Student: What are the two sequences?

Tutor: The target is a DUF3237 domain-containing protein from Eubacteriales, or possibly one domain of it: MRKLFDMELEQTSDLLIENTCRGDLLISPAGEGSFSGDRMKGRILPVGASTTYTPSEGVNIIYAPVLLKTDDGAELFMQIDAYLHLAQELEEKLLAGEAVSSEEYYYKGTARFDVGSSEYKWLENRLFVCEGAIDSWQALRFSVYEV

The starting design is a 64-residue minibinder: MEFSASVIIALRAFRRAYPRFDSISDALDFARRLRDNALDDPDDQALFMAEVLLYLAETERERR

Modelled complex:
């Protein structure tokens, strides 16, 4: 697999809807961010929100829309669908500001792109996977790979 | 009133972790780290600490 880019973004936790039929539902608006790779780089725009369902303890199902703006002016919509398996004790550590190696949890998913720009249109015809890392409760990193 | 998502999450983390501490002092140190790292809003921080203290008081009363 070839790396497309690394990204980092901030997020907040705004709304918790407890006890849906799919577990608790957390709404986390996107904050500022950036992405950088050999073929593309730019900023993440603070528009949209991710949703996280917790159907059982330590299991999180994440749907994260991400709006990208490249340095050369293209706007792209990226949809991340991911699983985060994070033991409750590790969540406690992260919330308290303790670093946890991403090797201690499972944060992986897929990425898909919607693109109007001709320069980046090829993204719509490829498969992408991603892996996440949690720097702090509000600060996330992702690496995106072309399969 | 209703707690924010961040306060609920932090309180859950504190309550889950509390049985593993050897002393109330250690538990309060953990609560202060949660306050400082998981919560940005000063009103949320104050509410969280008030709820932590209430939880500790209730838990100690139940142990009598």
């Amino acid at each position: 697999m070839r790396k497309l880019f690394d990204m980092e973004l901030e997020q907040t936790s705004d709304l918790l809807i407890e006890n849906t039929c799919r577990g608790d539902l957390l709404i986390s608006p996107a904050g500022e961010g950036s992405f950088s790779g050999d073929r593309m780089k730019g900023r993440i725009l603070p528009v949209g929100a991710s949703t996280t369902y917790t159907p059982s303890e330590g299991v999180n199902i994440i749907y994260a829309p991400v709006l990208l703006k490249t340095d050369d002016g293209a706007e792209l919509f990226m949809q991340i669908d991911a699983y985060l398996h994070l033991a409750q004790e590790l969540e406690e550590k992260l919330l308290a500001g303790e670093a946890v190696s991403s090797e201690e949890y499972y944060y992986k998913g897929t990425a898909r792109f919607d693109v109007g720009s001709s320069e980046y249109k090829w993204l719509e015809n490829r498969l992408f996977v991603c892996e996440g890392a949690i720097d702090s409760w509000q600060a996330l990193r992702f690496s995106v790979y072309e399969v | 009133m209703e707690f924010s998502a961040s306060v609920i999450i932090a309180l859950r983390a504190f309550r889950r972790a509390y049985p593993r501490f050897d002393s109330i002092s250690d538990a309060l140190d953990f609560a202060r780290r949660l306050r400082d790292n998981a919560l940005d809003d000063p009103d949320d921080q104050a509410l969280f600490m008030a709820e932590v203290l209430l939880y500790l008081a209730e838990t100690e009363r139940e142990r009598r």

Student: Where do they meet?

Tutor: The target offers strands carrying L15, L16, D24 and L26, a helix from Q88 to A96, and loop residues including S13, E18 and W137. Binder helix 1 meets all three parts, while helix 2 lies mainly against the end of the target helix. All structures and outcomes here come from computation, not from experiment. Each round is compared with the reference, the best design so far.

Student: What do S6M and A50R do in round 1?

Tutor: Binder S6 hydrogen-bonds to the backbone of target S13, while A50, in helix 3, has no steady target contact. The variant is predicted to bind better and becomes the reference. M6 gives up the hydrogen bond but lies against target S13 and W137, and binder A5 loses contact with S13. Since R50 stays off the target, methionine covering the tryptophan is the likelier cause.

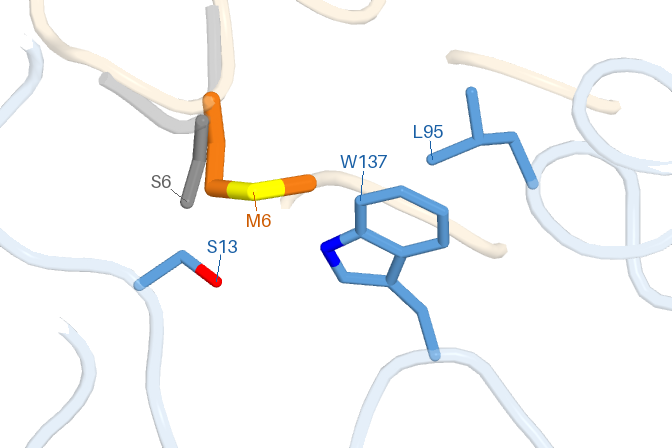
S6M near target S13, L95 and W137, with the old side chain gray, the new one orange and target residues blue. Here and below, any dashes link polar atoms that lie close in one sampled model; a bond that most other predictions lack is treated as absent in the text.

Student: And M6E, R12A, A13V and R16K in round 2?

Tutor: Besides M6, these replace R12, which forms salt bridges with target E18 and D24; A13, which grazes target E92 and L95; and R16, which touches target Q88 and pairs with E92. Predicted affinity decreases sharply, and no reliable pose emerges. Removing a positive charge and adding a negative one probably suits this acidic site poorly.

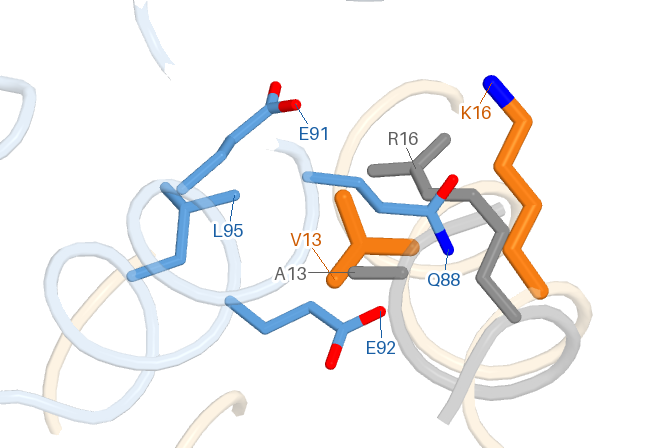
R16K and A13V with target Q88, E91, E92 and L95.

Student: Round 3 has A5E and R12Y. What do they replace?

Tutor: Binder A5 nestles against target L15 and L16, and R12 holds its two salt bridges. This pair is predicted to bind far worse, with no dependable placement. Tyrosine cannot supply arginine's charge, and glutamate would put a carboxylate against leucines, so either could be responsible.

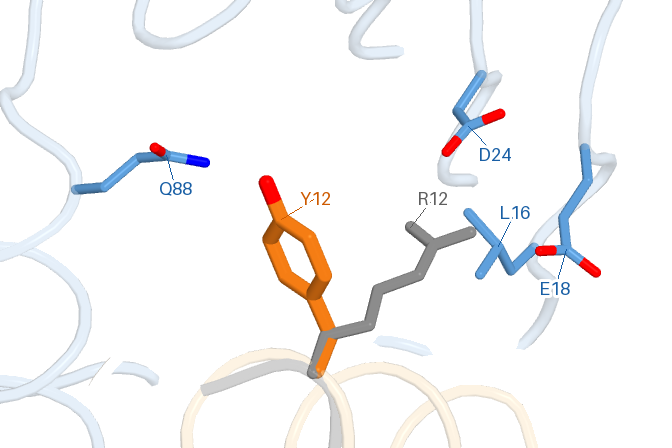
R12Y laid onto the reference pose, with target L16, E18, D24 and Q88.

Student: What about E2P and R61A in round 4?

Tutor: Neither E2, in the binder's opening loop, nor R61, in helix 3, steadily touches the target. Predicted affinity is about the same, so the reference stays. The new residues make no lasting contact either, which probably explains the indifference.

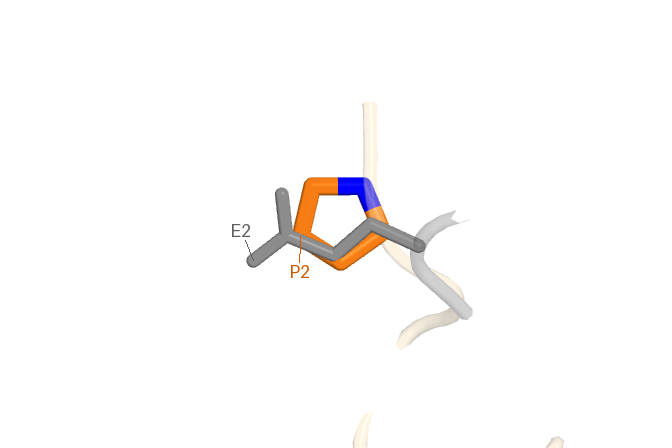
E2P, with no target residue close enough to be drawn.

Student: How do R20N and F30L fare in round 5?

Tutor: Binder R20 forms salt bridges with target E89 and E92, and F30 rests on target E92 and A96. The design is predicted to bind worse. N20 has no steady contact, and L30 only brushes the residues the ring covered. Both lost charge pairing and looser packing may contribute.

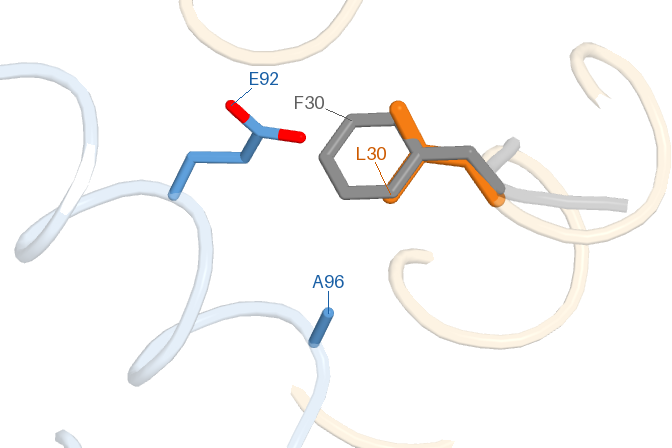
F30L beside target E92 and A96.

Student: Round 6 combines A13G, R16Y, R20G and F30L. What happens?

Tutor: All four original residues reach target E92, the arginines through salt bridges. There is a large decrease in predicted affinity, and the complex cannot be placed with confidence. Stripping that glutamate of its partners is a plausible cause, and two glycines may also loosen helix 1.

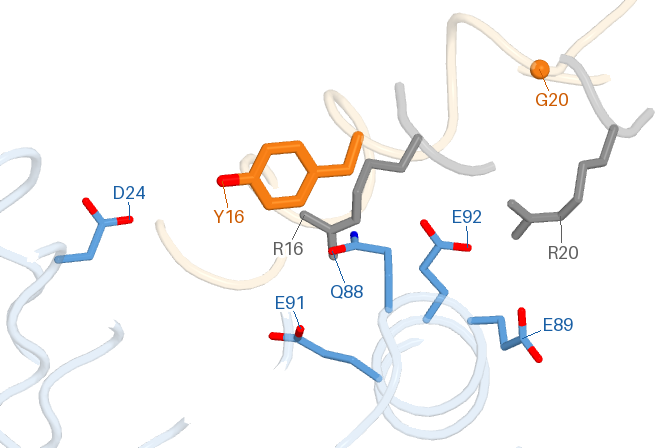
R16Y and R20G with target D24, Q88, E89, E91 and E92.

Student: And A5S, A13M, L34N and N37F in round 7?

Tutor: Binder A5 meets the strand leucines and A13 skims the target helix. L34 covers target L95 and A96, while N37 touches G97 and hydrogen-bonds to the backbone of A96. The variant is predicted to bind much worse and has no trustworthy pose. Two nonpolar contacts turn polar and a hydrogen-bonding side chain goes, but I cannot separate those effects.

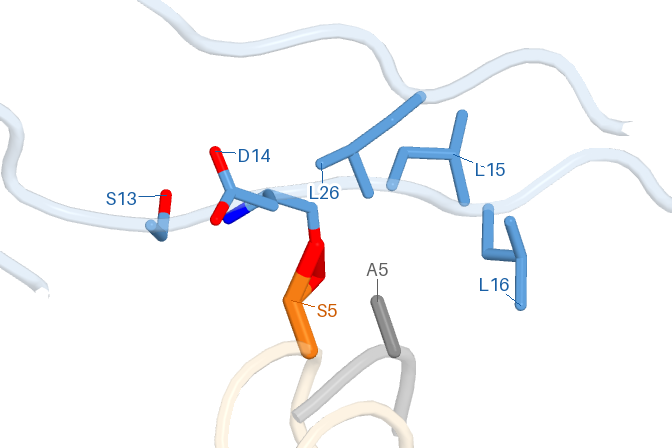
A5S near target S13, D14, L15, L16 and L26.

Student: What follows from R12M and L34F in round 8?

Tutor: R12 is the partner of target E18 and D24, and L34 sits on target L95 and A96. Predicted affinity decreases steeply. M12 merely grazes D24, while F34 adds contact with target E92. Binder R33 gains a salt bridge to target E98, and N37 moves its hydrogen bonding from A96 to the target's L94 and L95 backbone. Losing R12's bridges probably outweighs these gains, though the bulky ring may share the blame.

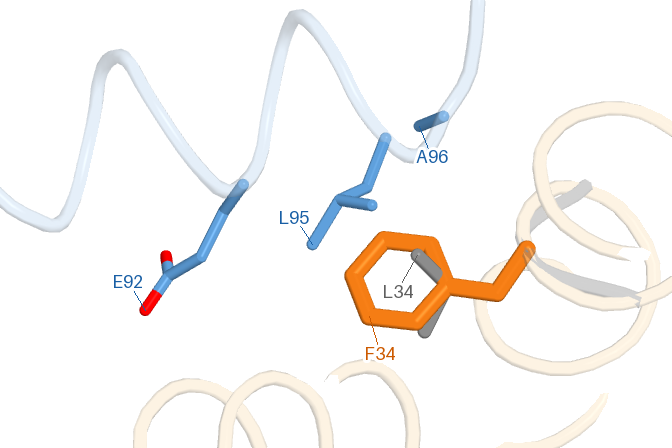
L34F with target E92, L95 and A96.

Student: Round 9 brings A10T, L34M, L53Y and L56V. Which of those positions meet the target?

Tutor: Only L34 does so steadily, at target L95 and A96. This design is predicted to bind better, and all four changes enter the reference. M34 also reaches target E92, T10 lightly touches target L95, and Y53 and V56 stay off the interface. Binder A17 now meets E92, R33 eases off A96, and N37 bonds to the L94 and L95 backbone. Flexible methionine may fit the target helix well, but no change is isolated, and N37 shifts the same way in round 8.

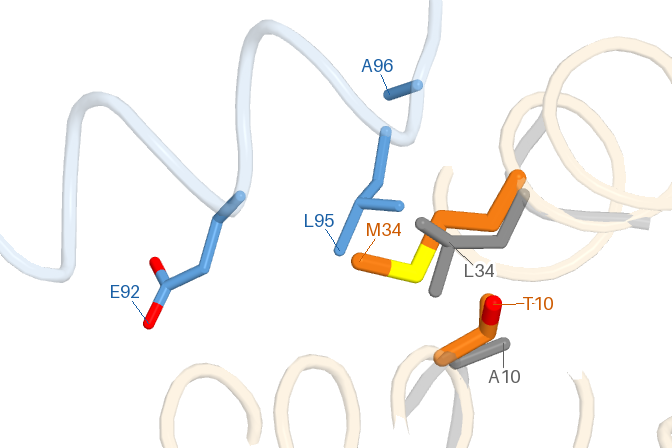
L34M and A10T with target E92, L95 and A96.

Student: What about M6S, R15K, P19G and R50S in round 10?

Tutor: M6 lies against target S13 and W137, and the other three have no steady contact. Predicted affinity decreases. S6 recovers its hydrogen bond to S13 but leaves W137, and binder N37 gains a backbone bond to target Q138. As in round 1, nonpolar coverage seems worth more than serine's bond, although position 50 changes both times too.

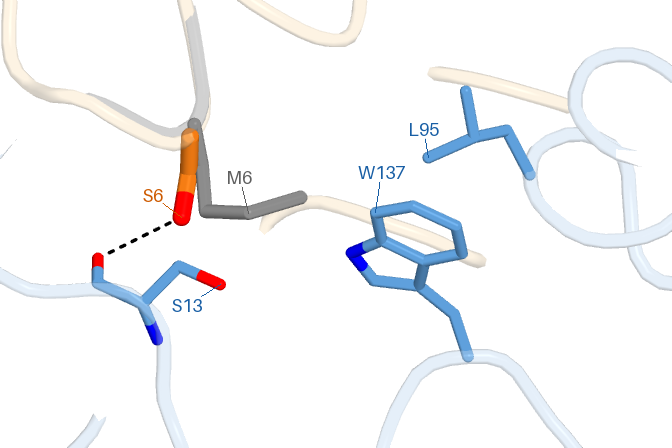
M6S near target S13, L95 and W137.

Student: And R12A with R16I in round 11?

Tutor: In this reference, R12 still pairs with target E18 and D24, while R16 leans on target Q88. The pair is predicted to bind far worse, leaving the pose uncertain. Two positive charges vanish from an acidic site, and the recurring loss of R12 is the main suspect.

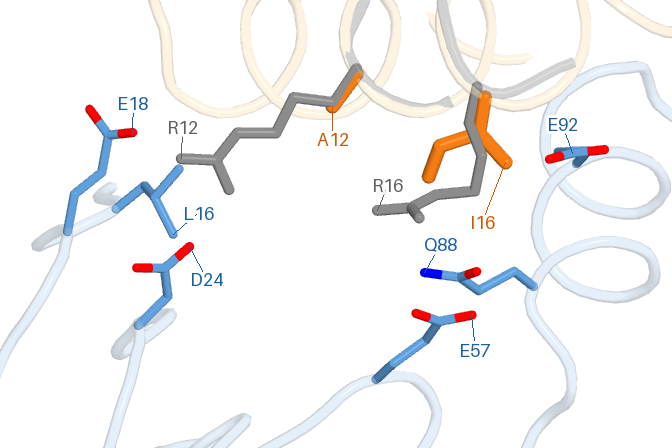
R16I and R12A laid onto the reference pose, with target L16, E18, D24, E57, Q88 and E92.

Student: How does round 12 go, with R12Q, F30W, R33L and A38V?

Tutor: Along with R12's salt bridges, this alters three helix 2 contacts: F30 on target E92 and A96, R33 faintly on L95, A96 and E98, and A38 on L95. Predicted affinity decreases greatly, without a credible pose. Glutamine is polar but neutral, so the missing charge may again matter, though the other changes cloud that reading.

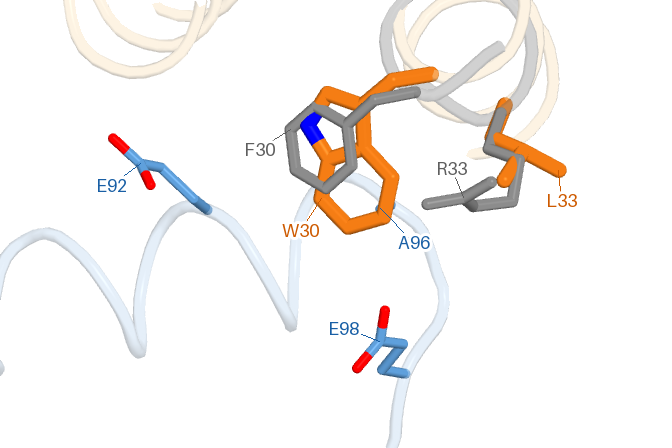
F30W and R33L with target E92, A96 and E98.

Student: What do R16I, A17E, R33Y and A38P do in round 13?

Tutor: R16 touches target Q88, A17 sits against target E92, and R33 and A38 lie by the end of that helix. The design is predicted to bind much worse, and no placement is convincing. E17 would face another glutamate and proline could distort helix 2, two possible causes even with R12 intact.

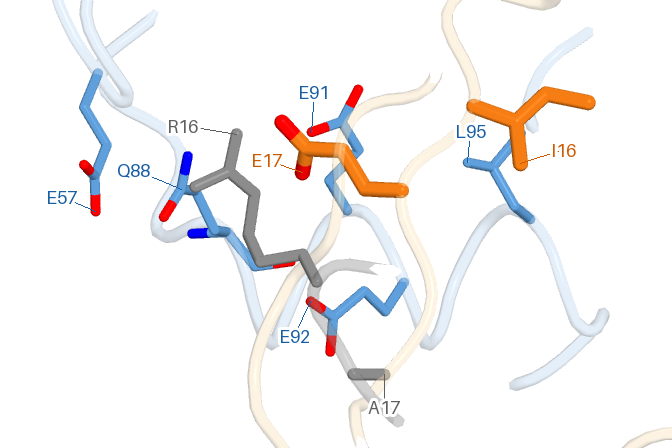
R16I and A17E laid onto the reference pose, with target E57, Q88, E91, E92 and L95.

Student: Round 14 has I8R and D40E. What happens there?

Tutor: Binder I8 rests against target L16, and D40, in a loop, has no steady contact. Predicted affinity decreases. Yet R8 still touches L16, hydrogen-bonds to its backbone and forms a salt bridge with target E18, while E40 stays clear. Binder R20 does lose its bridge to target E92, so the new bonds may come at a cost elsewhere.

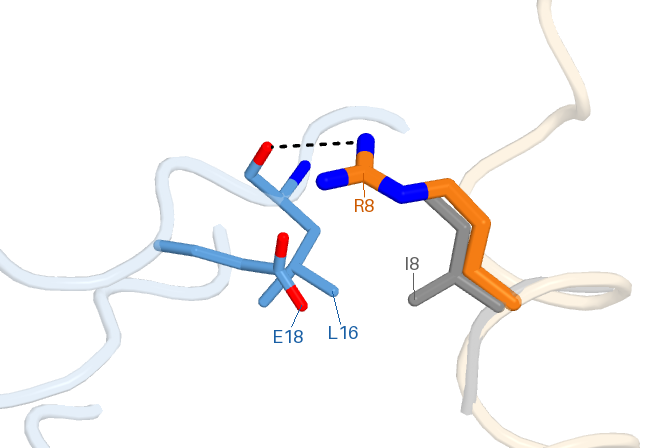
I8R with target L16 and E18.

Student: And I8R with R15K in round 15?

Tutor: I8 again starts on target L16, and R15 has no lasting target contact. This variant is also predicted to bind worse. R8 makes the same bonds, K15 makes none, and R20 again loses E92. The repeat points to I8R, perhaps because isoleucine suits the leucine better, or because R8 competes with R12 for E18.

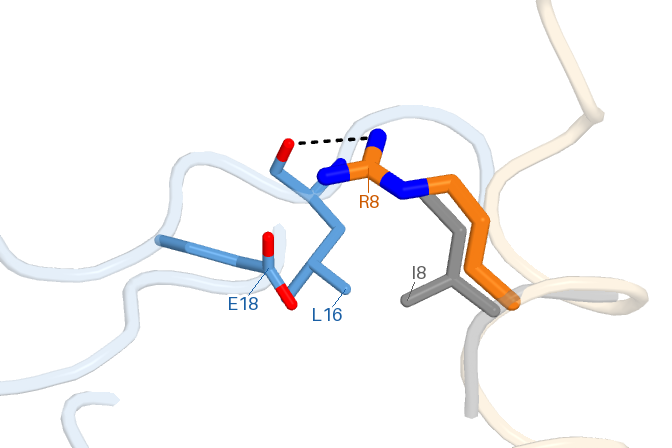
I8R beside target L16 and E18.

Student: What about A17Q and N37L in round 16?

Tutor: A17 fits against target E92. N37 hydrogen-bonds to the backbone of target L94 and L95 and touches L95 through G97. The decrease in predicted affinity is large, and the pose is unreliable. Leucine's side chain cannot bond to the free carbonyls at a helix end, and glutamine may crowd position 17.

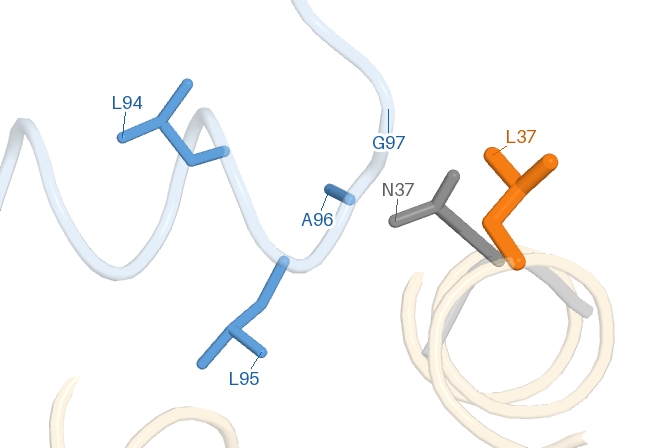
N37L with target L94, L95, A96 and G97.

Student: How do I9L, R16H, R33N and A38V fare in round 17?

Tutor: I9 touches target L26, L95 and W137, R16 meets Q88, R33 skims the helix end, and A38 contacts L95. The variant is predicted to bind worse. L9 keeps L26 and gains target L16, but leaves L95 and W137, and binder M34 loses E92. Meanwhile H16 hydrogen-bonds to target E92, N33 meets A96, V38 reaches W137, and N37 adds a backbone bond to Q138. The contacts give no clear explanation, though isoleucine's lost fit may outweigh the gains.

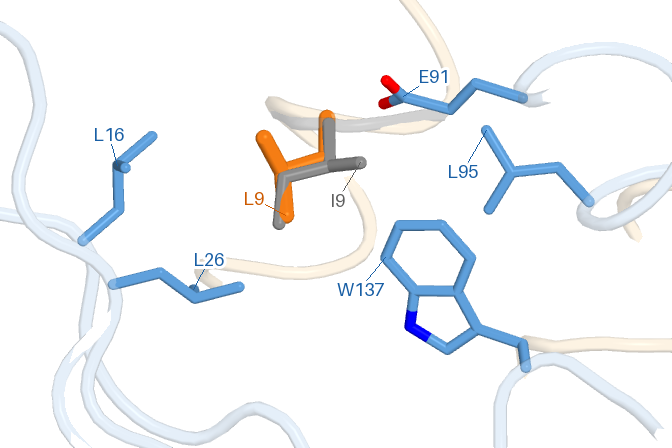
I9L with target L16, L26, E91, L95 and W137.

Student: Which design comes out best overall?

Tutor: The round 9 design, carrying S6M, A10T, L34M, A50R, L53Y and L56V. It has a confidently modelled interface and is predicted to bind far better than the start: MEFSAMVIITLRAFRRAYPRFDSISDALDFARRMRDNALDDPDDQALFMREVYLYVAETERERR

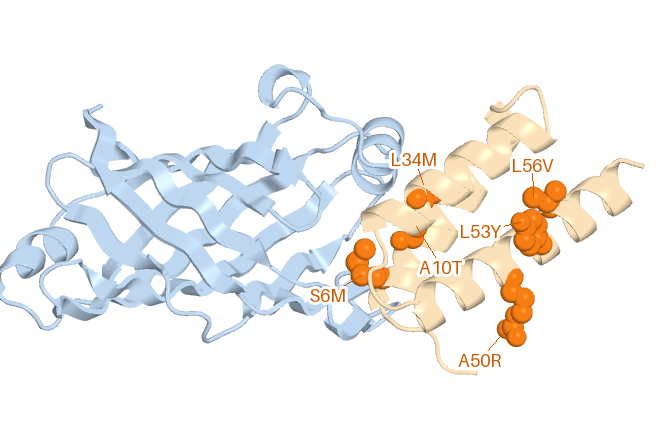
The final complex, with the target pale blue, the binder pale orange and side chains that differ from the start as orange spheres.

Student: So what does this target want from a binder?

Tutor: The predictions favor a nonpolar middle flanked by positive charge. On binder helix 1, that means small A5 and hydrophobic I8 against the target's strand leucines, M6 against W137, and I9 among L26, L95 and W137. R12 pairs with target E18 and D24, and every variant lacking it is predicted to bind far worse, though it never changes alone. R16, small A17 and R20 face the target's Q88, E89 and E92. On helix 2, the predictions favor F30, M34 and A38 covering the target helix, with N37 bonding to its backbone.

They disfavor neutralizing the interface arginines, adding acids at the contact face, and enlarging A17 or replacing N37 with a hydrophobe, although these all come from combined changes. They also disfavor arginine at position 8, where extra polar bonds do not bring higher predicted affinity.